Minibinder mutations against a Verrucomicrobiota phosphoribosylglycinamide formyltransferase

A phenylalanine projecting from a surface helix was the most distinctive residue of this site on phosphoribosylglycinamide formyltransferase, a purine biosynthesis enzyme, here from Verrucomicrobiota. A 63-residue helical minibinder was modelled around it. All structures and outcomes below were computed predictions, and no affinity was measured.

Target sequence: MRIGILGSGSGSNLQAIIDAIEAGTLDATLALVLSDVPDAFILERARRHGIPTGVIDCHGFKTKFPLESQFQTAADLKSADCDLICLAGFMRLVKDPLLKAFPQSILNIHPSLLPAFPGIAAWRQALDAGVSETGCTVHHVDAGMDTGPILLQAKVPILADDTAESLHARIQVEEHRLYPEAIRLLLKQRVH

Starting binder: MTLAEILAAARELDEIPGNYDPEYVQFYGPEAMRRYLAERPGRPLTEAERARLDRLVDAFFAL

Structure prediction before any mutation:
Amino acid sequence: MRIGILGSGSGSNLQAIIDAIEAGTLDATLALVLSDVPDAFILERARRHGIPTGVIDCHGFKTKFPLESQFQTAADLKSADCDLICLAGFMRLVKDPLLKAFPQSILNIHPSLLPAFPGIAAWRQALDAGVSETGCTVHHVDAGMDTGPILLQAKVPILADDTAESLHARIQVEEHRLYPEAIRLLLKQRVH
Amino acid sequence: MTLAEILAAARELDEIPGNYDPEYVQFYGPEAMRRYLAERPGRPLTEAERARLDRLVDAFFAL
């Protein structure tokens, strides 16, 4: 299985996937890592591990994922023979050019127990809501935001003295375990 | 179609005002929506414009 990664930031989930592959617990190849942010640390992580990188040119759009950019991204991922696309802190909405190019083959990890707290800063939403438990969810990406079929979830307790930062860090520890596990699950389900 | 032709046609759709994602409001709230729309003031794609996108997707899959 050849994996493509899209990310906009630090790429700690990419690092967790790299670590699992290097430890021999995940039988996959990271074929290409792309970012819409040219100096994003996720690209540096990939380069340090000899993984091909590229930049997604969004043509001056700060938040929108242009259709032209989505077609180009799909072409780059196909040229790298990617079978599975994993979003790792990617901040733009994936739509039909990518969804149709990789049907049922795009994953995301979200820092809540979906369907609870969809959207940005889900750990802050959970903390503000006063719930005692949150978590993270790996799901298939569809046309909606955080609405695709759930693959795996993990629960994370919210502690009385949590800040947004301490809660987010605790969720990230579980994300780093859960994302490689979800990819292993898909590998077991795939048939040649 | 070639990839270059698909990209050029997609760019034309990207330039249509109002090519916005309504889920953005739910996700980022009203202030973020105002910033999002300021990138491209406008409207959702019409049925005809959506059909153009669907044909580009089909052409891409056939490459």

That phenylalanine, target Phe71, was surrounded by Ile6, Leu7 and Ala10 from binder helix 1 and by Leu53, Leu56, Val57 and Phe60 from helix 4. The middle of the binder lay against the target loops carrying Lys64, Lys95, Ile120 and Met145. Each variant was made from the best design so far, called the parent, and compared with it.

1. Phenylalanine 60 to tyrosine was evaluated, and this binder was predicted to bind more weakly than the parent. Phe60, in binder helix 4, had rested against target Phe71, Ala74 and Ala75. The variant could not be placed reliably on the target, so its contacts were unknown. The added hydroxyl may have been hard to accommodate on a nonpolar patch with no side chain to hydrogen bond to. The parent was kept.

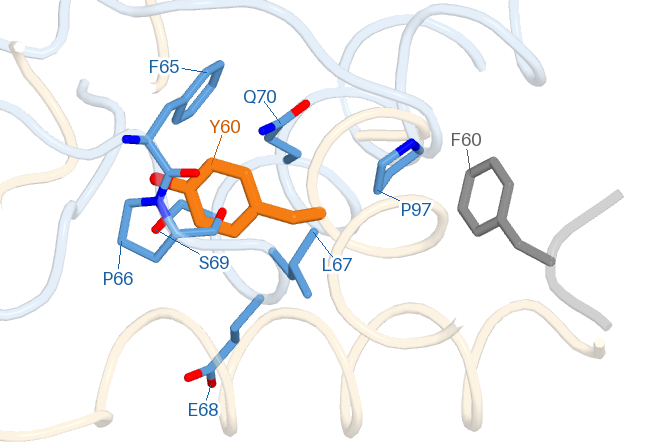
Phenylalanine 60 (gray) to tyrosine (orange), with the variant laid onto the parent's pose and target residues including Leu67, Glu68 and Pro97 in blue. These views use one predicted model apiece and draw its polar contacts as dashes; the text counts only contacts that most of the models share.

2. Should phenylalanine 61 be changed to leucine, the prediction was that recognition of the target would improve greatly. Near the end of binder helix 4, Phe61 had only grazed target Lys100, whereas Leu61 settled against it. The smaller, branched side chain probably fitted the hydrocarbon stem of the lysine better than the rigid ring had. This variant became the parent.

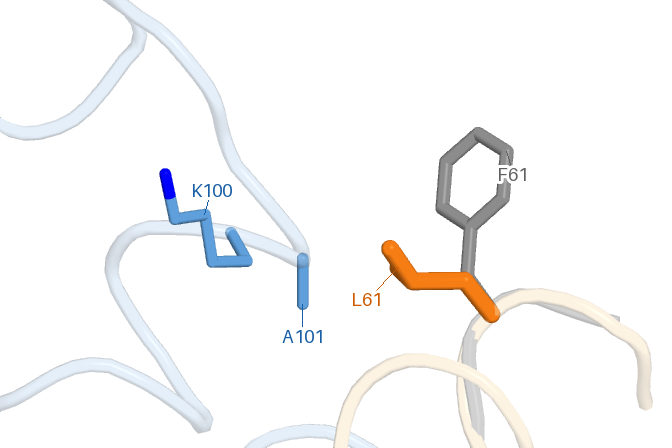
Phenylalanine 61 to leucine, beside target Lys100 and Ala101.

3. Once aspartate 14 to histidine was introduced, the modelled interaction weakened sharply. Asp14, in binder helix 1, had touched target Pro66 and Leu67, made a backbone hydrogen bond to Lys64, and hydrogen bonded to the backbone of Leu67 and Glu68. His14 held no lasting contact. A short carboxylate is well suited to capping the free amides at the start of a helix, which apparently outweighed the nearby negative charge of target Glu68. Asp14 was retained.

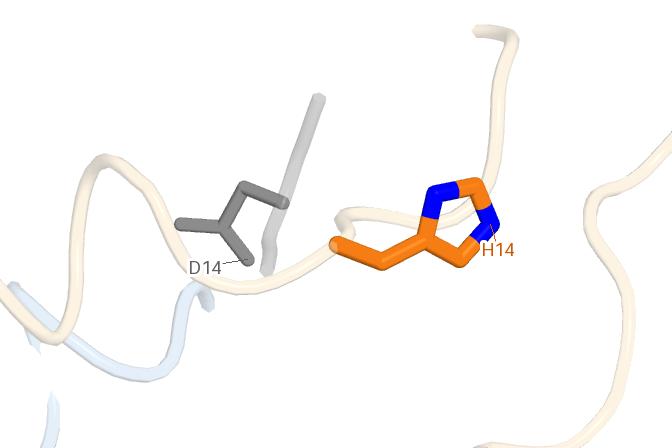
Aspartate 14 to histidine, with the parent laid onto the new pose and no target residue near enough to draw.

4. The alanine 38 to histidine variant was expected to leave the binder about as able to bind the target as before. Neither side chain at this helix 3 position engaged the target consistently, which likely explained why a larger, more polar residue made little difference. The mutation was not carried forward.

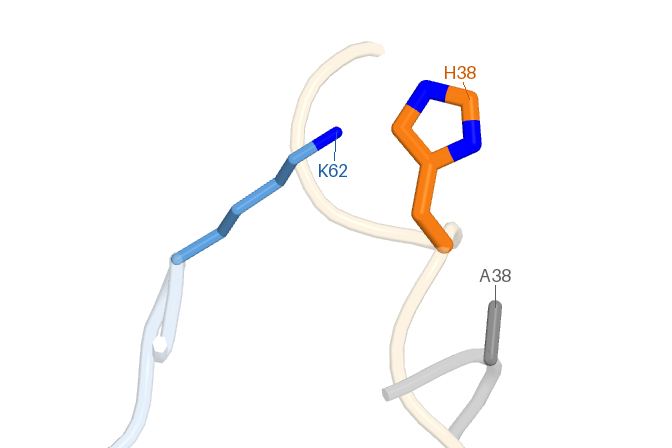
Alanine 38 to histidine, with target Lys62.

5. In the glutamine 26 to glutamate variant, predicted recognition of the target was essentially intact. This position in binder helix 2 had no stable contact before or after, so the new negative charge presumably found little to attract or repel. The parent stayed as it was.

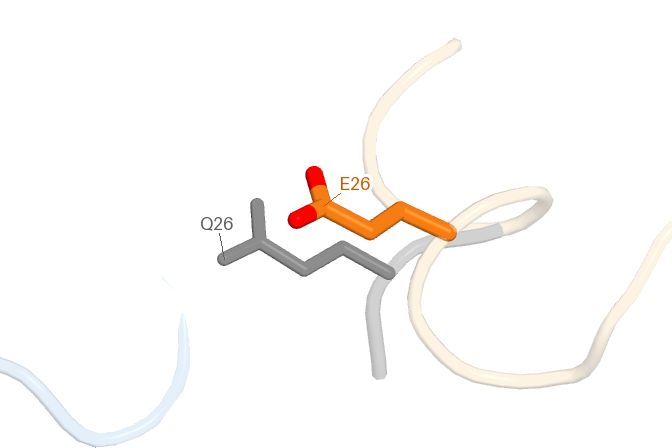
Glutamine 26 to glutamate, with no target residue close enough to appear.

6. The leucine 56 to tryptophan variant's computed affinity for the target decreased. Both side chains reached from binder helix 4 to target Phe71. The variant also added contacts from binder Tyr36 to target Thr63 and from binder Leu61 to target Ala101, so the contacts did not explain the decline. The bulky indole may have fitted less comfortably into the cluster around Phe71. Leu56 was kept.

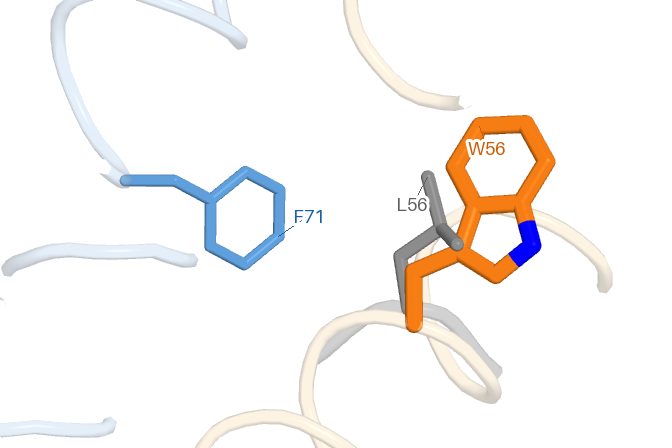
Leucine 56 to tryptophan, against target Phe71.

7. Tyrosine 24 to tryptophan was evaluated, and this binder was predicted to bind about as strongly as the parent. Tyr24, in binder helix 2, had lain against target Thr63 and Leu93, while Trp24 kept only Leu93. Either the Thr63 contact was worth little or the broader ring made up for it. The mutation was not adopted.

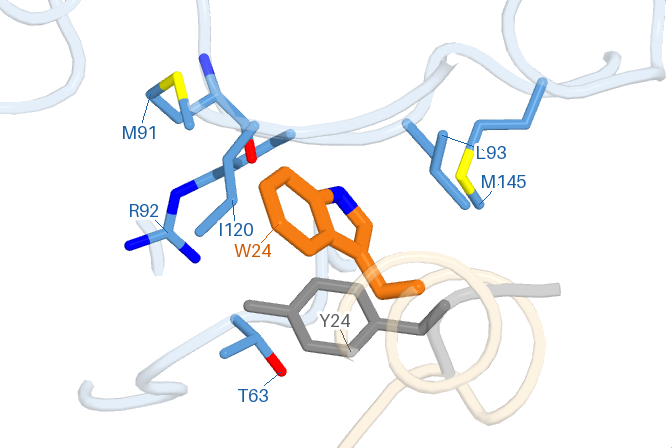
Tyrosine 24 to tryptophan, among target residues including Thr63, Met91 and Leu93.

8. Should phenylalanine 27 be changed to lysine, recognition of the target was expected to improve by a large margin. Phe27, in binder helix 2, had covered target Pro118, Gly119, Met145 and Asp146, and Lys27 touched only Met145. Elsewhere, binder Gly18 gained a backbone hydrogen bond to target Lys64, and binder Asp14 and Tyr36 reached target Phe61 and Thr63, respectively. Binder Leu13 left target Leu67, and binder Tyr24 left target Leu93. The benefit may have come from better seating on the Lys64 loop, or from a positive charge near target Asp146, although no salt bridge to it appeared. This variant became the parent, now carrying Leu61 and Lys27.

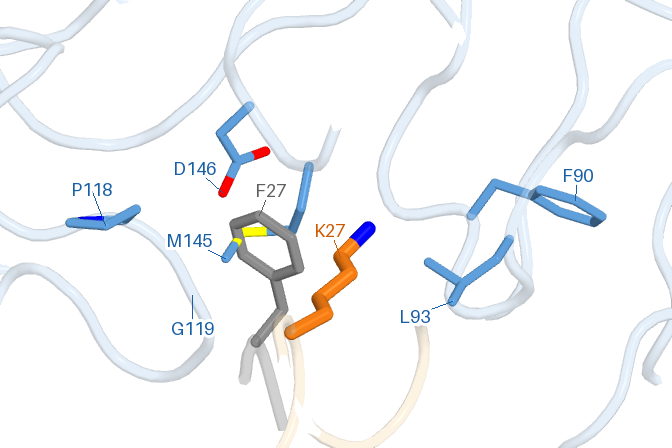
Phenylalanine 27 to lysine, with target residues including Pro118, Gly119, Met145 and Asp146.

9. Once aspartate 21 to tryptophan was introduced, the predicted interaction became much weaker. Asp21, in the loop after binder helix 1, had formed a salt bridge with target Lys95, and Trp21 merely leaned on that lysine. Binder Leu13 regained target Leu67, but three links to the target's Lys64 loop disappeared: binder Asp14 to Phe61, Gly18 to Lys64, and Arg40 to the His59 backbone. Nonpolar bulk seemed a poor substitute for the charge pair, and the parent was kept.

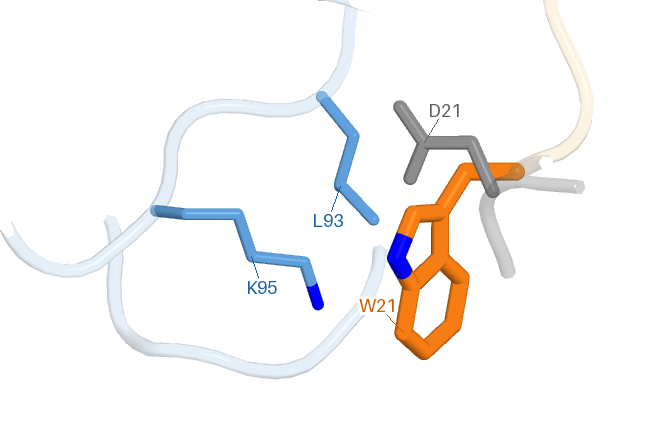
Aspartate 21 to tryptophan, with the parent laid onto the new pose beside target Leu93 and Lys95.

10. The valine 57 to isoleucine variant was predicted to leave the binder roughly as able to bind as the parent. Ile57, in binder helix 4, kept the valine's contacts with target Phe71, Asp96 and Lys100 and added Pro97, while binder Leu61 lost a contact with target Ala101. There appeared to be room for one more carbon, but no net benefit from it. Val57 remained.

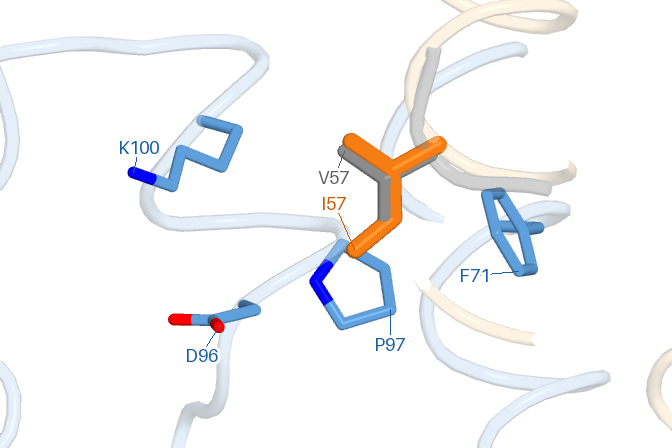
Valine 57 to isoleucine, among target Phe71, Asp96, Pro97 and Lys100.

11. In the valine 57 to histidine variant, modelled recognition of the target was far poorer. His57 touched the same four target residues as isoleucine had, which suggested that the difference lay in its flat, polar ring. Binder Asp14, Gly18 and Tyr36 lost their respective contacts with target Phe61, Lys64 and Thr63, while binder Leu13 and Tyr24 returned to target Leu67 and Leu93. A poor fit beside Phe71 may thus have shifted the whole binder. The mutation was dropped.

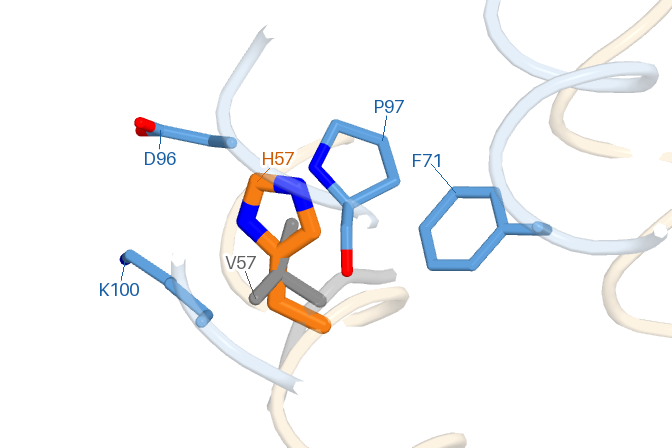
Valine 57 to histidine, among target Phe71, Asp96, Pro97 and Lys100.

12. The tyrosine 36 to isoleucine variant's predicted affinity decreased. Both residues reached target Thr63 from binder helix 3. However, binder Arg40 lost its hold on target His59 and Phe61, and binder Leu61 left target Ala101. New contacts, including a salt bridge from binder Lys27 to target Asp146, did not compensate. The tyrosine ring may have helped position nearby Arg40 in a way that the shorter isoleucine could not. Tyr36 was retained.

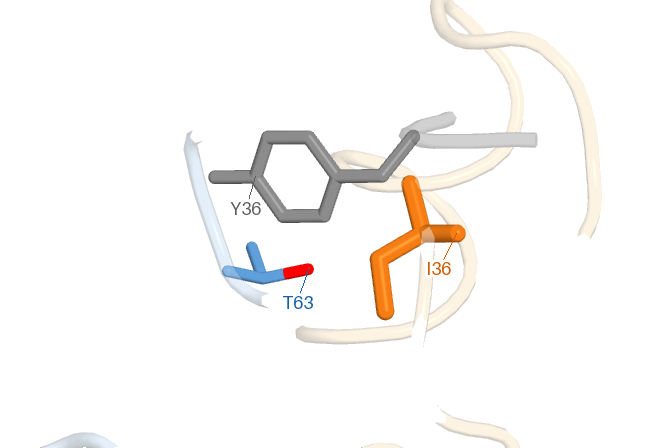
Tyrosine 36 to isoleucine, next to target Thr63.

13. Aspartate 21 to asparagine was evaluated, and this binder was computed to bind far more weakly than the parent. Asn21 touched target Leu93 and Lys95 but made no salt bridge. The same three links to the Lys64 loop were lost as with tryptophan, despite new contacts from binder Leu13, Tyr36 and Glu39. Because asparagine is nearly the same size as aspartate, this result pointed to the charge as the important property. The parent was unchanged.

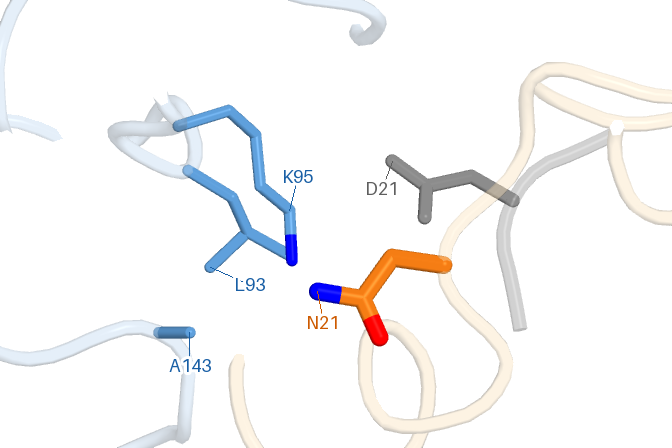
Aspartate 21 to asparagine, with target Leu93, Lys95 and Ala143.

14. Should lysine 27 be changed to glutamine, recognition of the target was predicted to deteriorate severely. Gln27 kept target Met145 and added Leu93, yet the three loop links from binder Asp14, Gly18 and Arg40 were again lost, with new contacts from Leu13, Tyr36 and Glu39 failing to offset them. Since both glutamine and phenylalanine fared much worse than lysine, its advantage probably came from charge or reach rather than from simply removing the ring. Lys27 stayed.

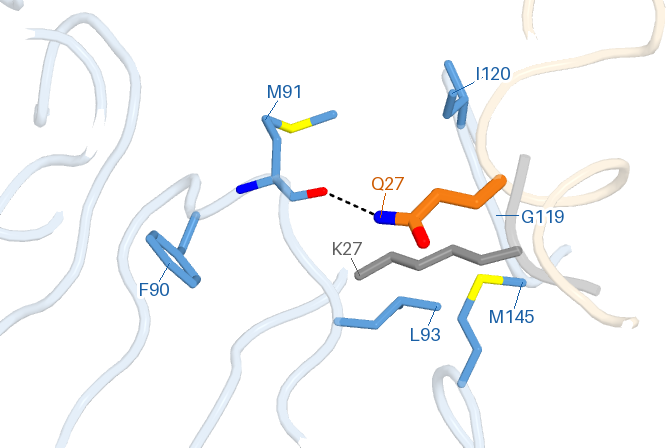
Lysine 27 to glutamine, with target residues including Leu93, Ile120 and Met145.

15. Once aspartate 21 to histidine was introduced, the computed interaction weakened greatly. His21 lay against target Lys95 without a salt bridge, and the links from binder Asp14 to target Phe61 and from binder Gly18 to target Lys64 were lost. Among other shifts, binder Tyr28 traded target Ile120 for a hydrogen bond to the Arg92 backbone. Like tryptophan and asparagine, histidine lacked the negative charge this position seemed to need. The mutation was not kept.

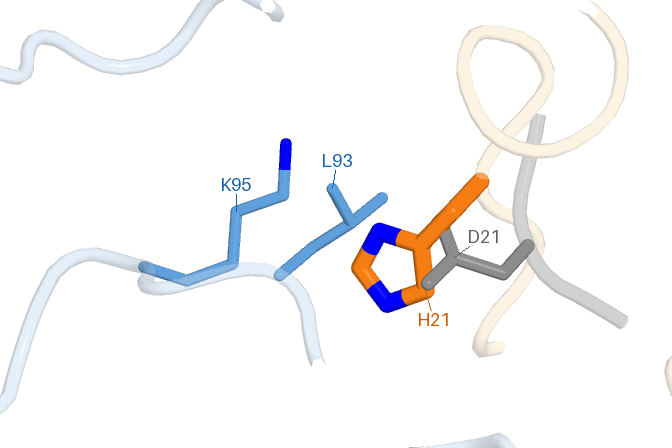
Aspartate 21 to histidine, beside target Leu93 and Lys95.

The best design overall was variant 8, which combined phenylalanine 61 to leucine with phenylalanine 27 to lysine. It was predicted to bind far better than the starting binder, and its interface was modelled with confidence.

Final binder: MTLAEILAAARELDEIPGNYDPEYVQKYGPEAMRRYLAERPGRPLTEAERARLDRLVDAFLAL

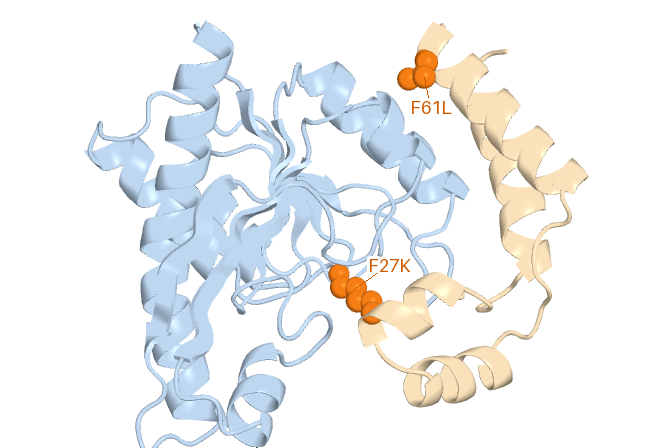
The final complex, with the target in pale blue, the binder in pale orange, and binder Lys27 and Leu61 as orange spheres.

The predictions favored a closely fitted nonpolar cluster around target Phe71, supplied by binder helices 1 and 4. The preferred side chains were leucine at 56, valine or isoleucine at 57, and phenylalanine at 60, with leucine at 61 against target Lys100 and Ala101. Large increases in bulk or added polarity were best avoided here, as tryptophan at 56, histidine at 57 and tyrosine at 60 suggested.

Beyond that cluster, they favored binder Asp14 against the backbone of target Leu67 and Glu68, binder Asp21 paired with target Lys95, binder Lys27 beside target Met145, and binder Tyr36 at target Thr63. Every alternative tried for those three charged residues carried a large predicted cost, even when new contacts formed. Binder positions 26 and 38, which had no lasting contact, tolerated the mutations tried, and position 24 accepted another aromatic ring.